An arginine stood out from a helix on the target, a SiaC family regulatory phosphoprotein domain-containing protein from unclassified Bacteroidota. Around it lay a methionine, a short loop and a second helix bearing both oily and charged side chains. A nanobody was varied against this site, with each variant compared with the parent sequence, the best design up to that point. All structures and changes in binding came from computation, and none was measured.

Target sequence: MKPLIIEPTFDTPEIVLDKQKGHFSFSGRSMPENPKEFFNPIIEWIDSYMKNPLNETHVIFKLEYFNTVSSRRIMEILEQFSELLNSGNKIKIDWYYEENDLDMKKAGEEFSIIVGIPIETLIVN

Starting nanobody, numbered sequentially rather than by an antibody scheme: QVQLVESGGGSVQPGGSLRLSCVVSGYTSGFHLYGWFRQVPGKGLEWVSGIWSDGDRTYYADSVKGRFTISQDNAKNTVYLQMNSLKPEDTAMYYCAAVEFSDETSSIDIYWGKGTQVTVSS

Here is the predicted structure of the unmutated complex.
């Protein structure tokens, strides 16, 4: 399965989805001008991954900012990964926040509640 | 302020049905997602179902899929949970929630109702 690697821009996050290396990360700022065009390949990649996932999947979110449209897509992505719990696979989700960004910490906690999966919130540095 | 008021709880025998209602009132720029949650004494809060406010998609926990149906009537600012084929393990306090996303702080605000009790026993 080919990795999906998207270089960051000021308005879009870095995406690394690599099954062979077991690396799954989302980092930077998310306010894409065309949200469907940006997120659809990501959602499609994850759908394909779910057909034959690793025994353990470790997902890292290290976001500096996301807008409301991105919140919806992040929830969809989290829901896709939550299917691993139903299939007996292991999932670990780490949600990083800057020490002075307690709103970002709260967002990780609220996503965990909304989707019903464990998310660990971790301070950057 | 935002207020969510659940109703429709009660006691029912296994196999029975109940319909929960949640009336949402108060000032806000708009909610993006509504949900139902439940809590059994001695256990944590369990997500049950969600619906996007534009009616685009509905979501269900595996434990209730096929038995429960979430819906909304935006003209009445009301969210519903139709619960069919109820089982003793569905006994819980049921909470309605409204979710607002914010662009300014990348934050998520969840507003909770006070809950309505559902008891399923013979």
């Amino acid at each position: 399965m080919k990795p999906l690697i998207i270089e960051p821009t000021f308005d879009t996050p870095e995406i690394v989805l690599d099954k062979q290396k077991g690396h799954f990360s989302f980092s930077g700022r998310s306010m894409p001008e065309n949200p469907k065009e940006f997120f659809n390949p990501i959602i499609e990649w994850i759908d394909s991954y779910m057909k034959n996932p690793l025994n353990e999947t470790h997902v890292i979110f290290k976001l500096e900012y996301f807008n409301t449209v991105s919140s919806r897509r992040i929830m969809e992505i989290l829901e896709q990964f939550s299917e691993l719990l139903n299939s007996g696979n292991k999932i670990k989700i780490d949600w990083y926040y800057e020490e002075n960004d307690l709103d970002m910490k709260k967002a990780g906690e609220e996503f965990s509640i909304i989707v019903g999966i464990p998310i660990e919130t971790l301070i950057v540095n | 302020q935002v207020q969510l008021v659940e109703s429709g709880g009660g006691s029912v025998q296994p196999g029975g049905s109940l319909r929960l209602s949640c009336v949402v009132s108060g000032y806000t720029s708009g909610f993006h997602l509504y949900g139902w949650f439940r809590q059994v004494p001695g256990k944590g809060l369990e997500w049950v179902s969600g619906i996007w406010s534009d009616g685009d998609r509905t979501y269900y926990a595996d434990s209730v899929k096929g038995r429960f149906t979430i819906s909304q009537d935006n003209a009445k600012n009301t969210v519903y949970l139709q619960m069919n084929s109820l089982k003793p393990e569905d006994t819980a306090m049921y909470y309605c929630a409204a979710v607002e996303f914010s662009d300014e702080t990348s934050s998520i605000d969840i507003y909770w109702g006070k809950g309505t009790q559902v008891t399923v026993s013979s």

## S106L and S107V

Two CDR3 serines became hydrophobic. S106 had rested against target F66 and hydrogen-bonded to its backbone, while S107 touched target D103. The variant ranked far worse. No reliable pose emerged, so the cause was uncertain, though the larger side chains may have crowded the loop.

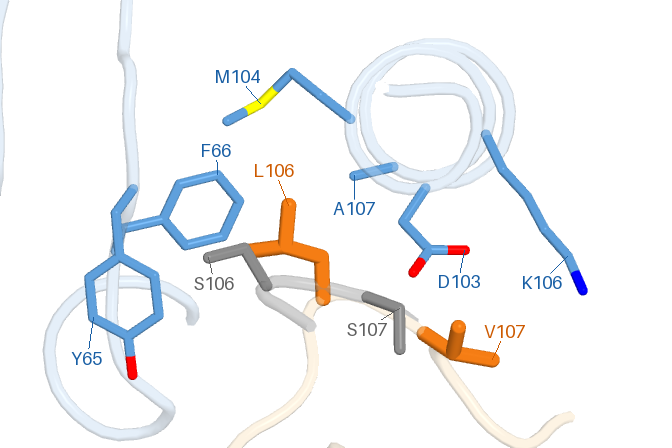
S106L and S107V near target F66 and D103, with old side chains gray, new ones orange and target residues blue. Here and below, any dashes link polar atoms that lie close in one sampled model; the text goes by what most predictions agree on, which may be fewer bonds.

## D54E and D103F

Binder D54, in CDR2, had formed a salt bridge with the arginine, target R72. Binder D103, in CDR3, had hydrogen-bonded to target Y65 and T68 and touched N67. Lengthening the first and making the second aromatic was predicted to diminish binding greatly. The complex could not be modelled confidently, but phenylalanine cannot reproduce an aspartate's side-chain hydrogen bonds.

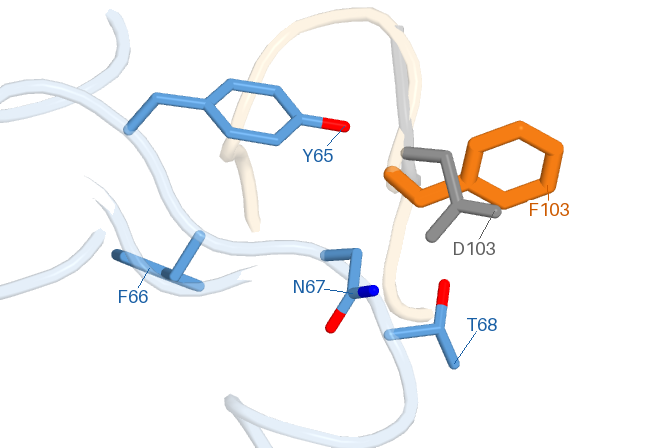
D103F beside target Y65, F66, N67 and T68.

## R57K and I108V

R57, in CDR2, had paired with target E76 while lying close to the similarly charged R72. I108, in CDR3, had leaned on target A107, E110 and F111. Together the mutations ranked better, and both entered the parent sequence. Valine kept all three neighbors, whereas lysine made no lasting contact. Relief of repulsion from R72 may have outweighed the lost salt bridge, although neither mutation was tested alone.

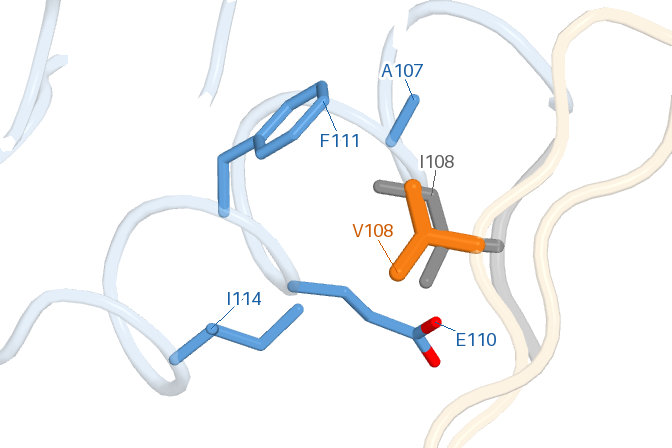
I108V against target A107, E110, F111 and I114.

## L33Y, S107A and I110V

L33, in CDR1, had lain against target M75. In CDR3, S107 by now had no stable partner, and I110 met target E110, I113 and I114. This combination was predicted to boost binding and was carried forward whole. Tyrosine stayed on M75, alanine touched target D103, and valine gave up I113. Binder T105 also gained a hydrogen bond to target D103, so CDR3 may have settled more comfortably, with the credit impossible to divide.

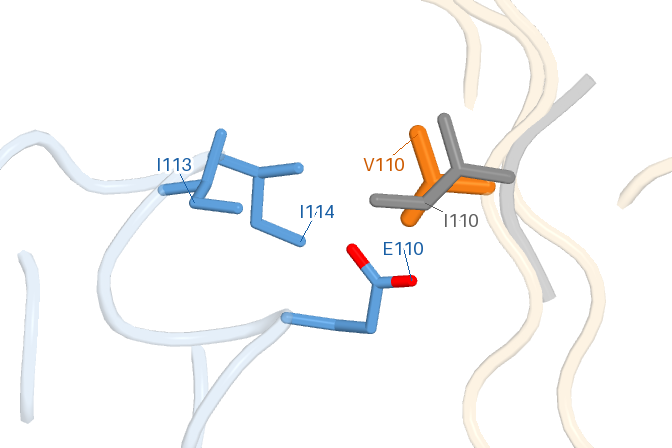
I110V beside target E110, I113 and I114.

## Y33L, T105R and V108F

Binder position 33, on target M75, returned to leucine. In CDR3, arginine replaced T105, the partner of target D103, and phenylalanine replaced V108, which had touched target A107, E110 and F111. The result ranked far worse. Leucine still met M75, but arginine only grazed D103 despite its opposite charge. The new ring traded A107 for I114, and binder W112 lost target I113, suggesting that bulk had unsettled the packing.

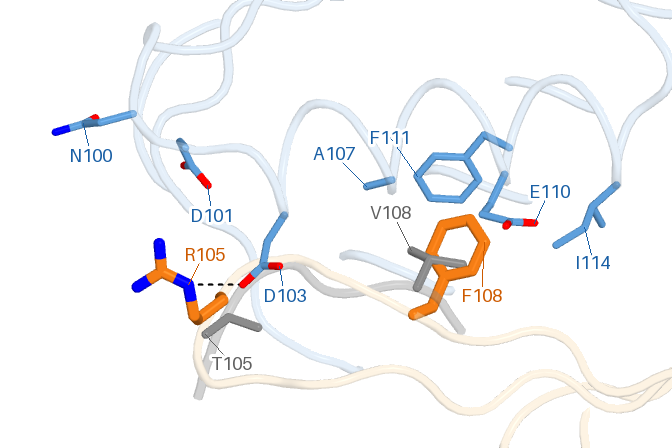
V108F and T105R near target D103, A107, E110, F111 and I114.

## Y33M, D103N and S106A

These mutations altered the binder's tyrosine on target M75, its aspartate bonded to Y65 and T68, and its serine bonded to the F66 backbone. Predicted binding diminished sharply. Methionine additionally reached target I114 and asparagine kept most of the hydrogen bonds, but alanine lacked the hydroxyl to bond with F66. That loss may have mattered, as may the lost bond between binder T105 and target D103.

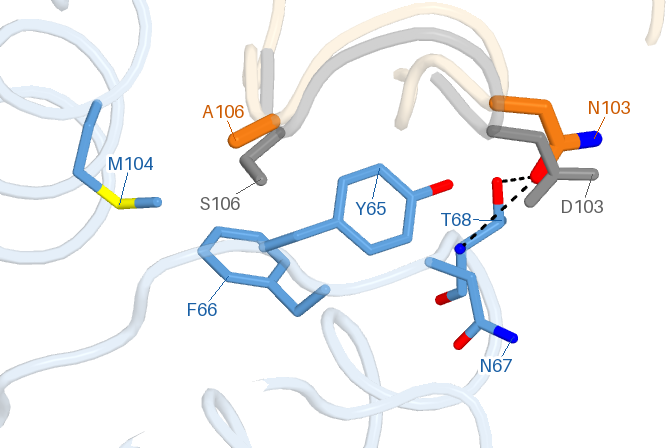
S106A and D103N along target Y65, F66, N67, T68 and M104.

## W52S

W52, in CDR2, had spread its ring across target R72 and M75. With serine there, the variant ranked far worse. The small side chain hardly reached R72 and left M75 altogether. An indole can lie against both an arginine's flat charged group and a methionine, which probably made it hard to replace.

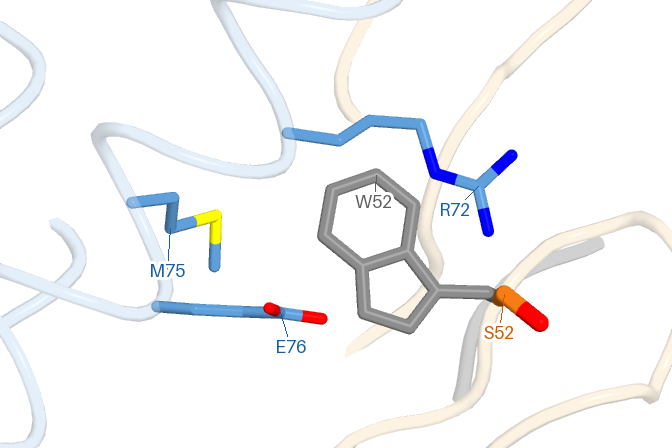
W52S facing target R72, M75 and E76.

## W52K

Lysine was then tried in place of the same tryptophan over target R72 and M75. A large drop in binding was predicted, and no dependable pose was found. Besides removing the ring, the mutation would plausibly have set a positive charge beside R72.

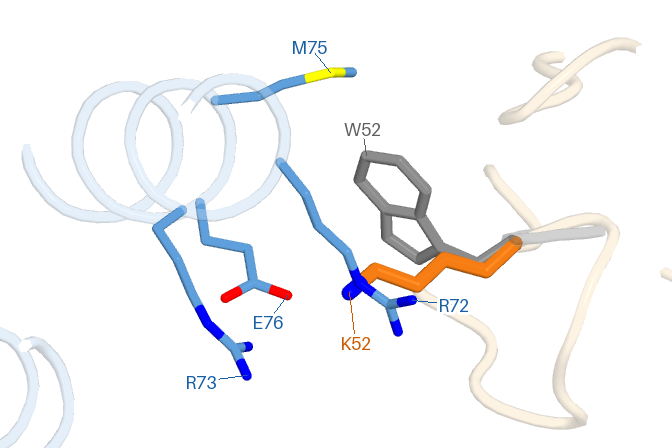
W52K laid onto the parent sequence's pose, near target R72, R73, M75 and E76.

## F101Y

F101, in CDR3, had nestled among target T68, S71 and F111. Adding a hydroxyl to its ring made the design rank far worse. Tyrosine kept the same neighbors, so its contacts did not explain the drop. One possibility was that the hydroxyl was buried without a partner.

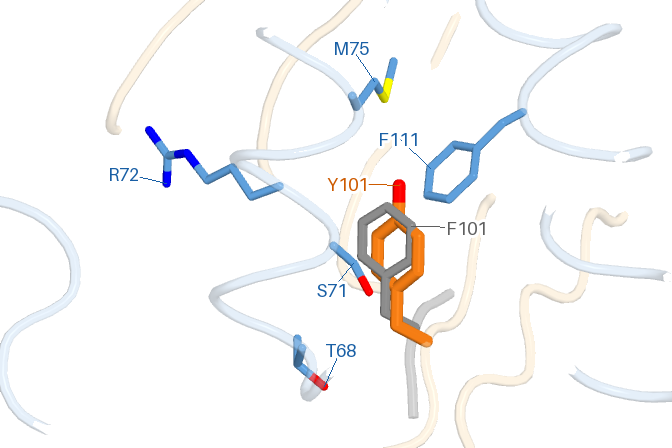
F101Y among target T68, S71, R72, M75 and F111.

## H32D and W52L

H32, in CDR1, had touched target T68, and W52 had covered R72 and M75. The pair of mutations was predicted to diminish binding substantially. Aspartate formed a salt bridge with R72, but leucine held only M75, and binder D109 lost its bridge to target K106. The new charge pair apparently could not make up for these losses.

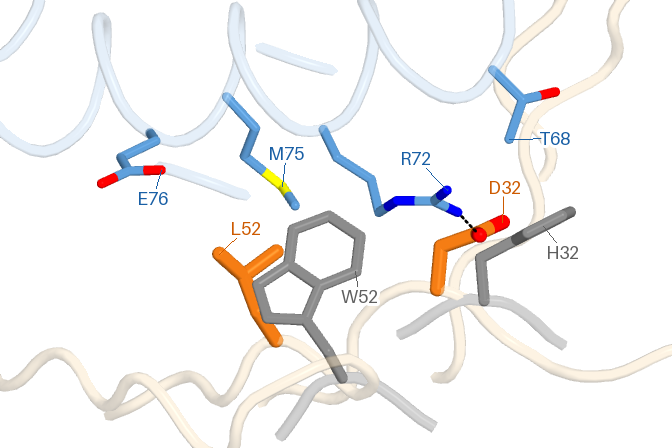
W52L and H32D near target T68, R72, M75 and E76.

## S106G and D109E

In CDR3, S106 had bonded to target F66 and touched M104, while D109 paired with target K106. This variant also ranked far worse. Glutamate preserved the salt bridge, but glycine lost the hydrogen bond and merely brushed the surface. Binder T105 and A107 both left target D103, consistent with a loosened loop.

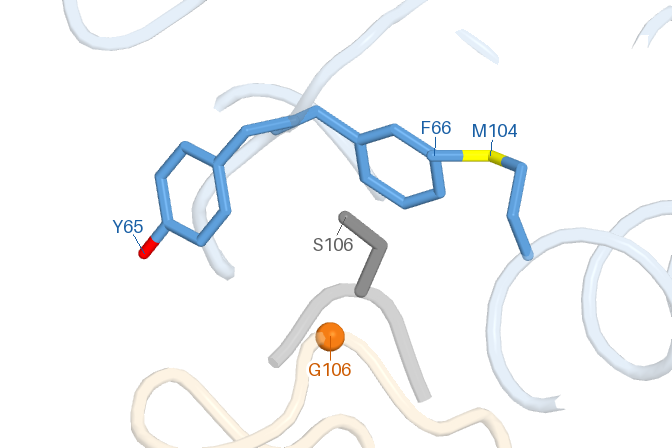
S106G beside target Y65, F66 and M104.

## T105P

Binder T105 had packed against target D103 and hydrogen-bonded to it. Proline was predicted to boost binding and joined the parent sequence. It kept the packing without the bond, while binder F101 gained target R72 and binder D103 gained N67 but lost a bond to T68. Because proline restricts the backbone, it may have held CDR3 in a suitable shape.

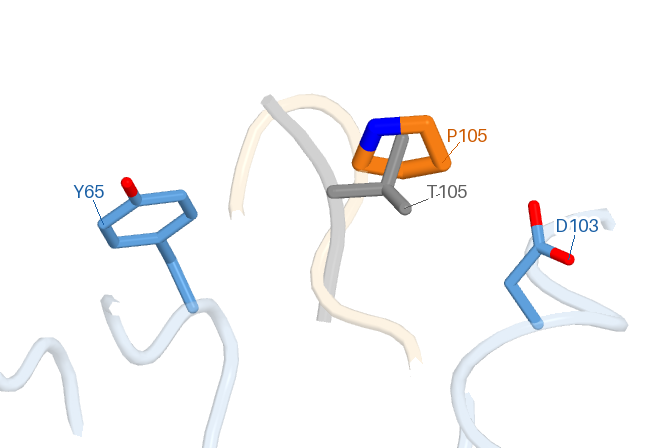
T105P near target Y65 and D103.

## F101N

Binder F101, now touching target T68, S71, R72 and F111, became asparagine. The design ranked far worse. Only T68 remained in contact, the pose shifted, and binder P105 and A107 came away from target D103. A small polar side chain probably could not fill the space that had seated CDR3.

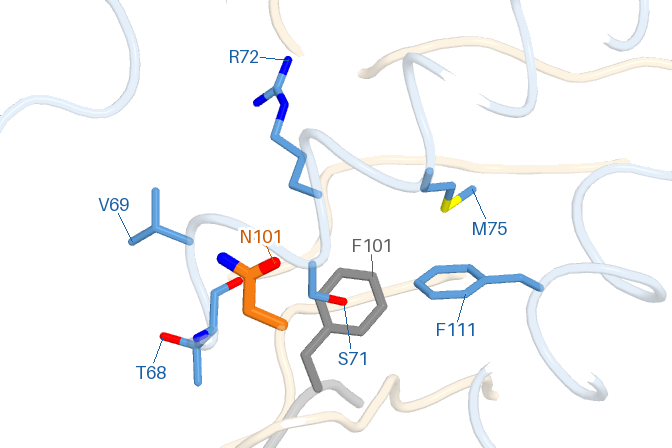
F101N among target T68, V69, S71, R72, M75 and F111.

## P105T, V108I and V110I

Three CDR3 positions reverted to their starting residues. P105 had touched target D103, V108 had met target A107, E110 and F111, and V110 had met E110 and I114. Binding was predicted to diminish markedly. The isoleucines kept those neighbors and I110 regained target I113, but threonine scarcely met D103. Losing proline plausibly contributed, although the extra bulk could also have been costly.

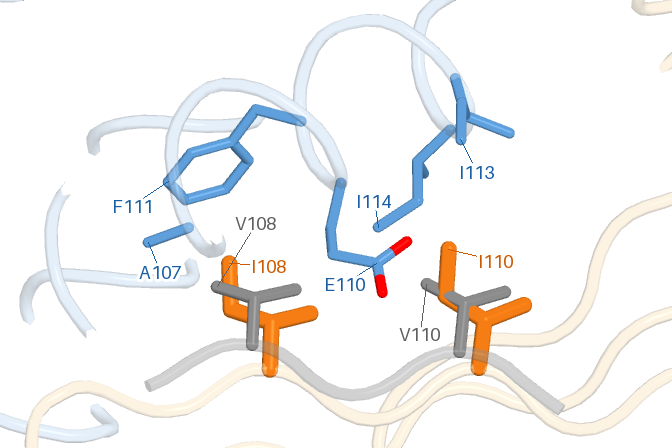
V108I and V110I against target A107, E110, F111, I113 and I114.

## F101L

Leucine replaced the binder's phenylalanine among target T68, S71, R72 and F111, keeping the position hydrophobic. It ranked far worse. The side chain retained T68 and S71 but reached neither R72 nor F111. Taken with tyrosine and asparagine, this suggested a need for a flat, wholly nonpolar ring.

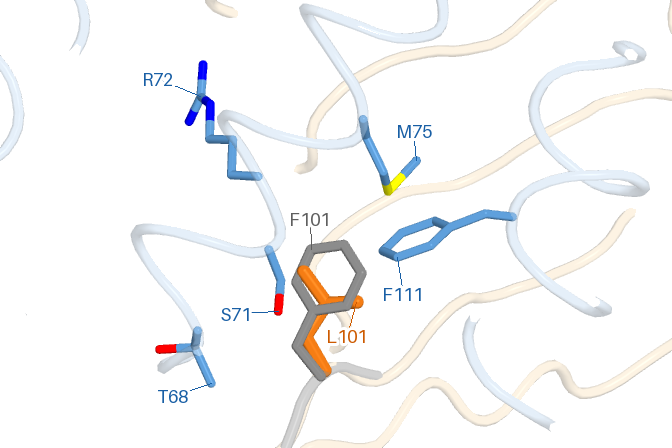
F101L among target T68, S71, R72, M75 and F111.

## Y33F and D54N

Binder Y33, on target M75, lost its hydroxyl, and D54, paired with target R72, lost its charge. The variant ranked worse. Phenylalanine stayed on M75, while asparagine made only glancing contact with R72. Binder D56 took over the salt bridge, which may have softened the loss.

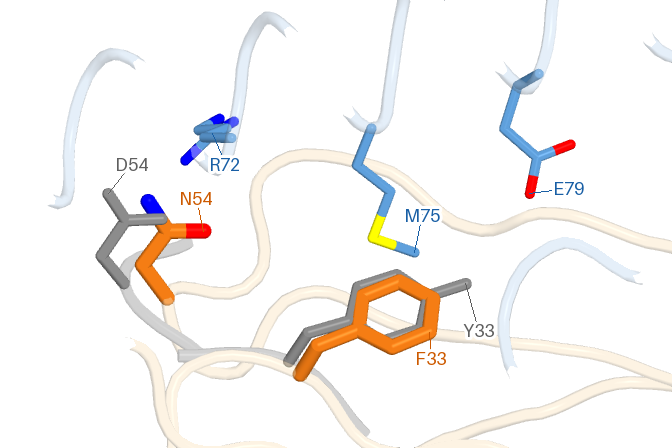
Y33F and D54N near target R72, M75 and E79.

## W52G

Glycine removed the binder side chain that had spanned target R72 and M75. The mutation was predicted to diminish binding severely. Position 52 made no persistent contact, and new interactions elsewhere, including a salt bridge from binder K65 to target E83, seemingly did not replace the ring.

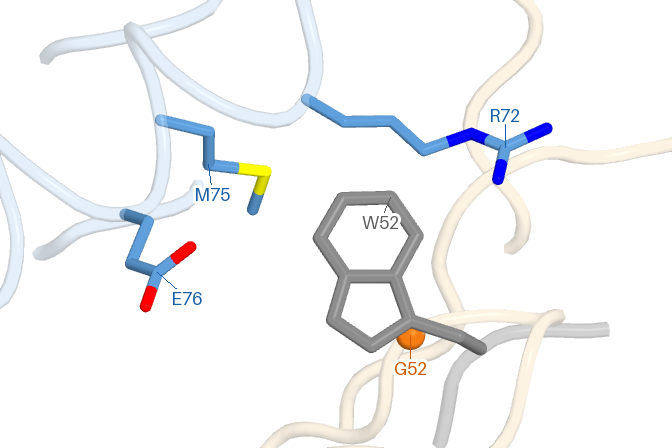
W52G facing target R72, M75 and E76.

## The resulting design

The best design carried L33Y, R57K, T105P, S107A, I108V and I110V. It ranked far better than the starting nanobody, and its interface was modelled with confidence.

Final sequence: QVQLVESGGGSVQPGGSLRLSCVVSGYTSGFHYYGWFRQVPGKGLEWVSGIWSDGDKTYYADSVKGRFTISQDNAKNTVYLQMNSLKPEDTAMYYCAAVEFSDEPSAVDVYWGKGTQVTVSS

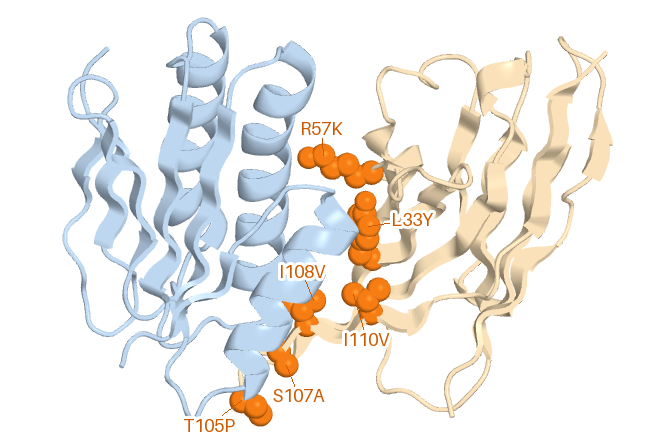
The final complex, with the target pale blue, the binder pale orange and the mutated side chains as orange spheres.

## What the predictions favored

Around target R72 and M75, the predictions favored aromatic cover from the binder: tryptophan at 52 and phenylalanine at 101, which also reached target T68, S71 and F111. These had the clearest support, since every single substitution tried there ranked far worse. Binder Y33 on M75 and D54 paired with R72 completed the patch.

CDR3 fared best with proline at 105, aspartate at 103 beside target Y65 and N67, and serine at 106 bonded to the F66 backbone. On the second helix, compact binder residues A107, V108 and V110 were preferred, with D109 pairing with target K106 and V99, F37 and W112 covering target I113 and I114. Apart from proline, these preferences rested on combined mutations or on contacts alone.

The predictions argued against shrinking or adding polarity to either key ring, and more tentatively against positive charge near target R72, bulk at binder positions 105 to 108, and removal of the S106 hydroxyl.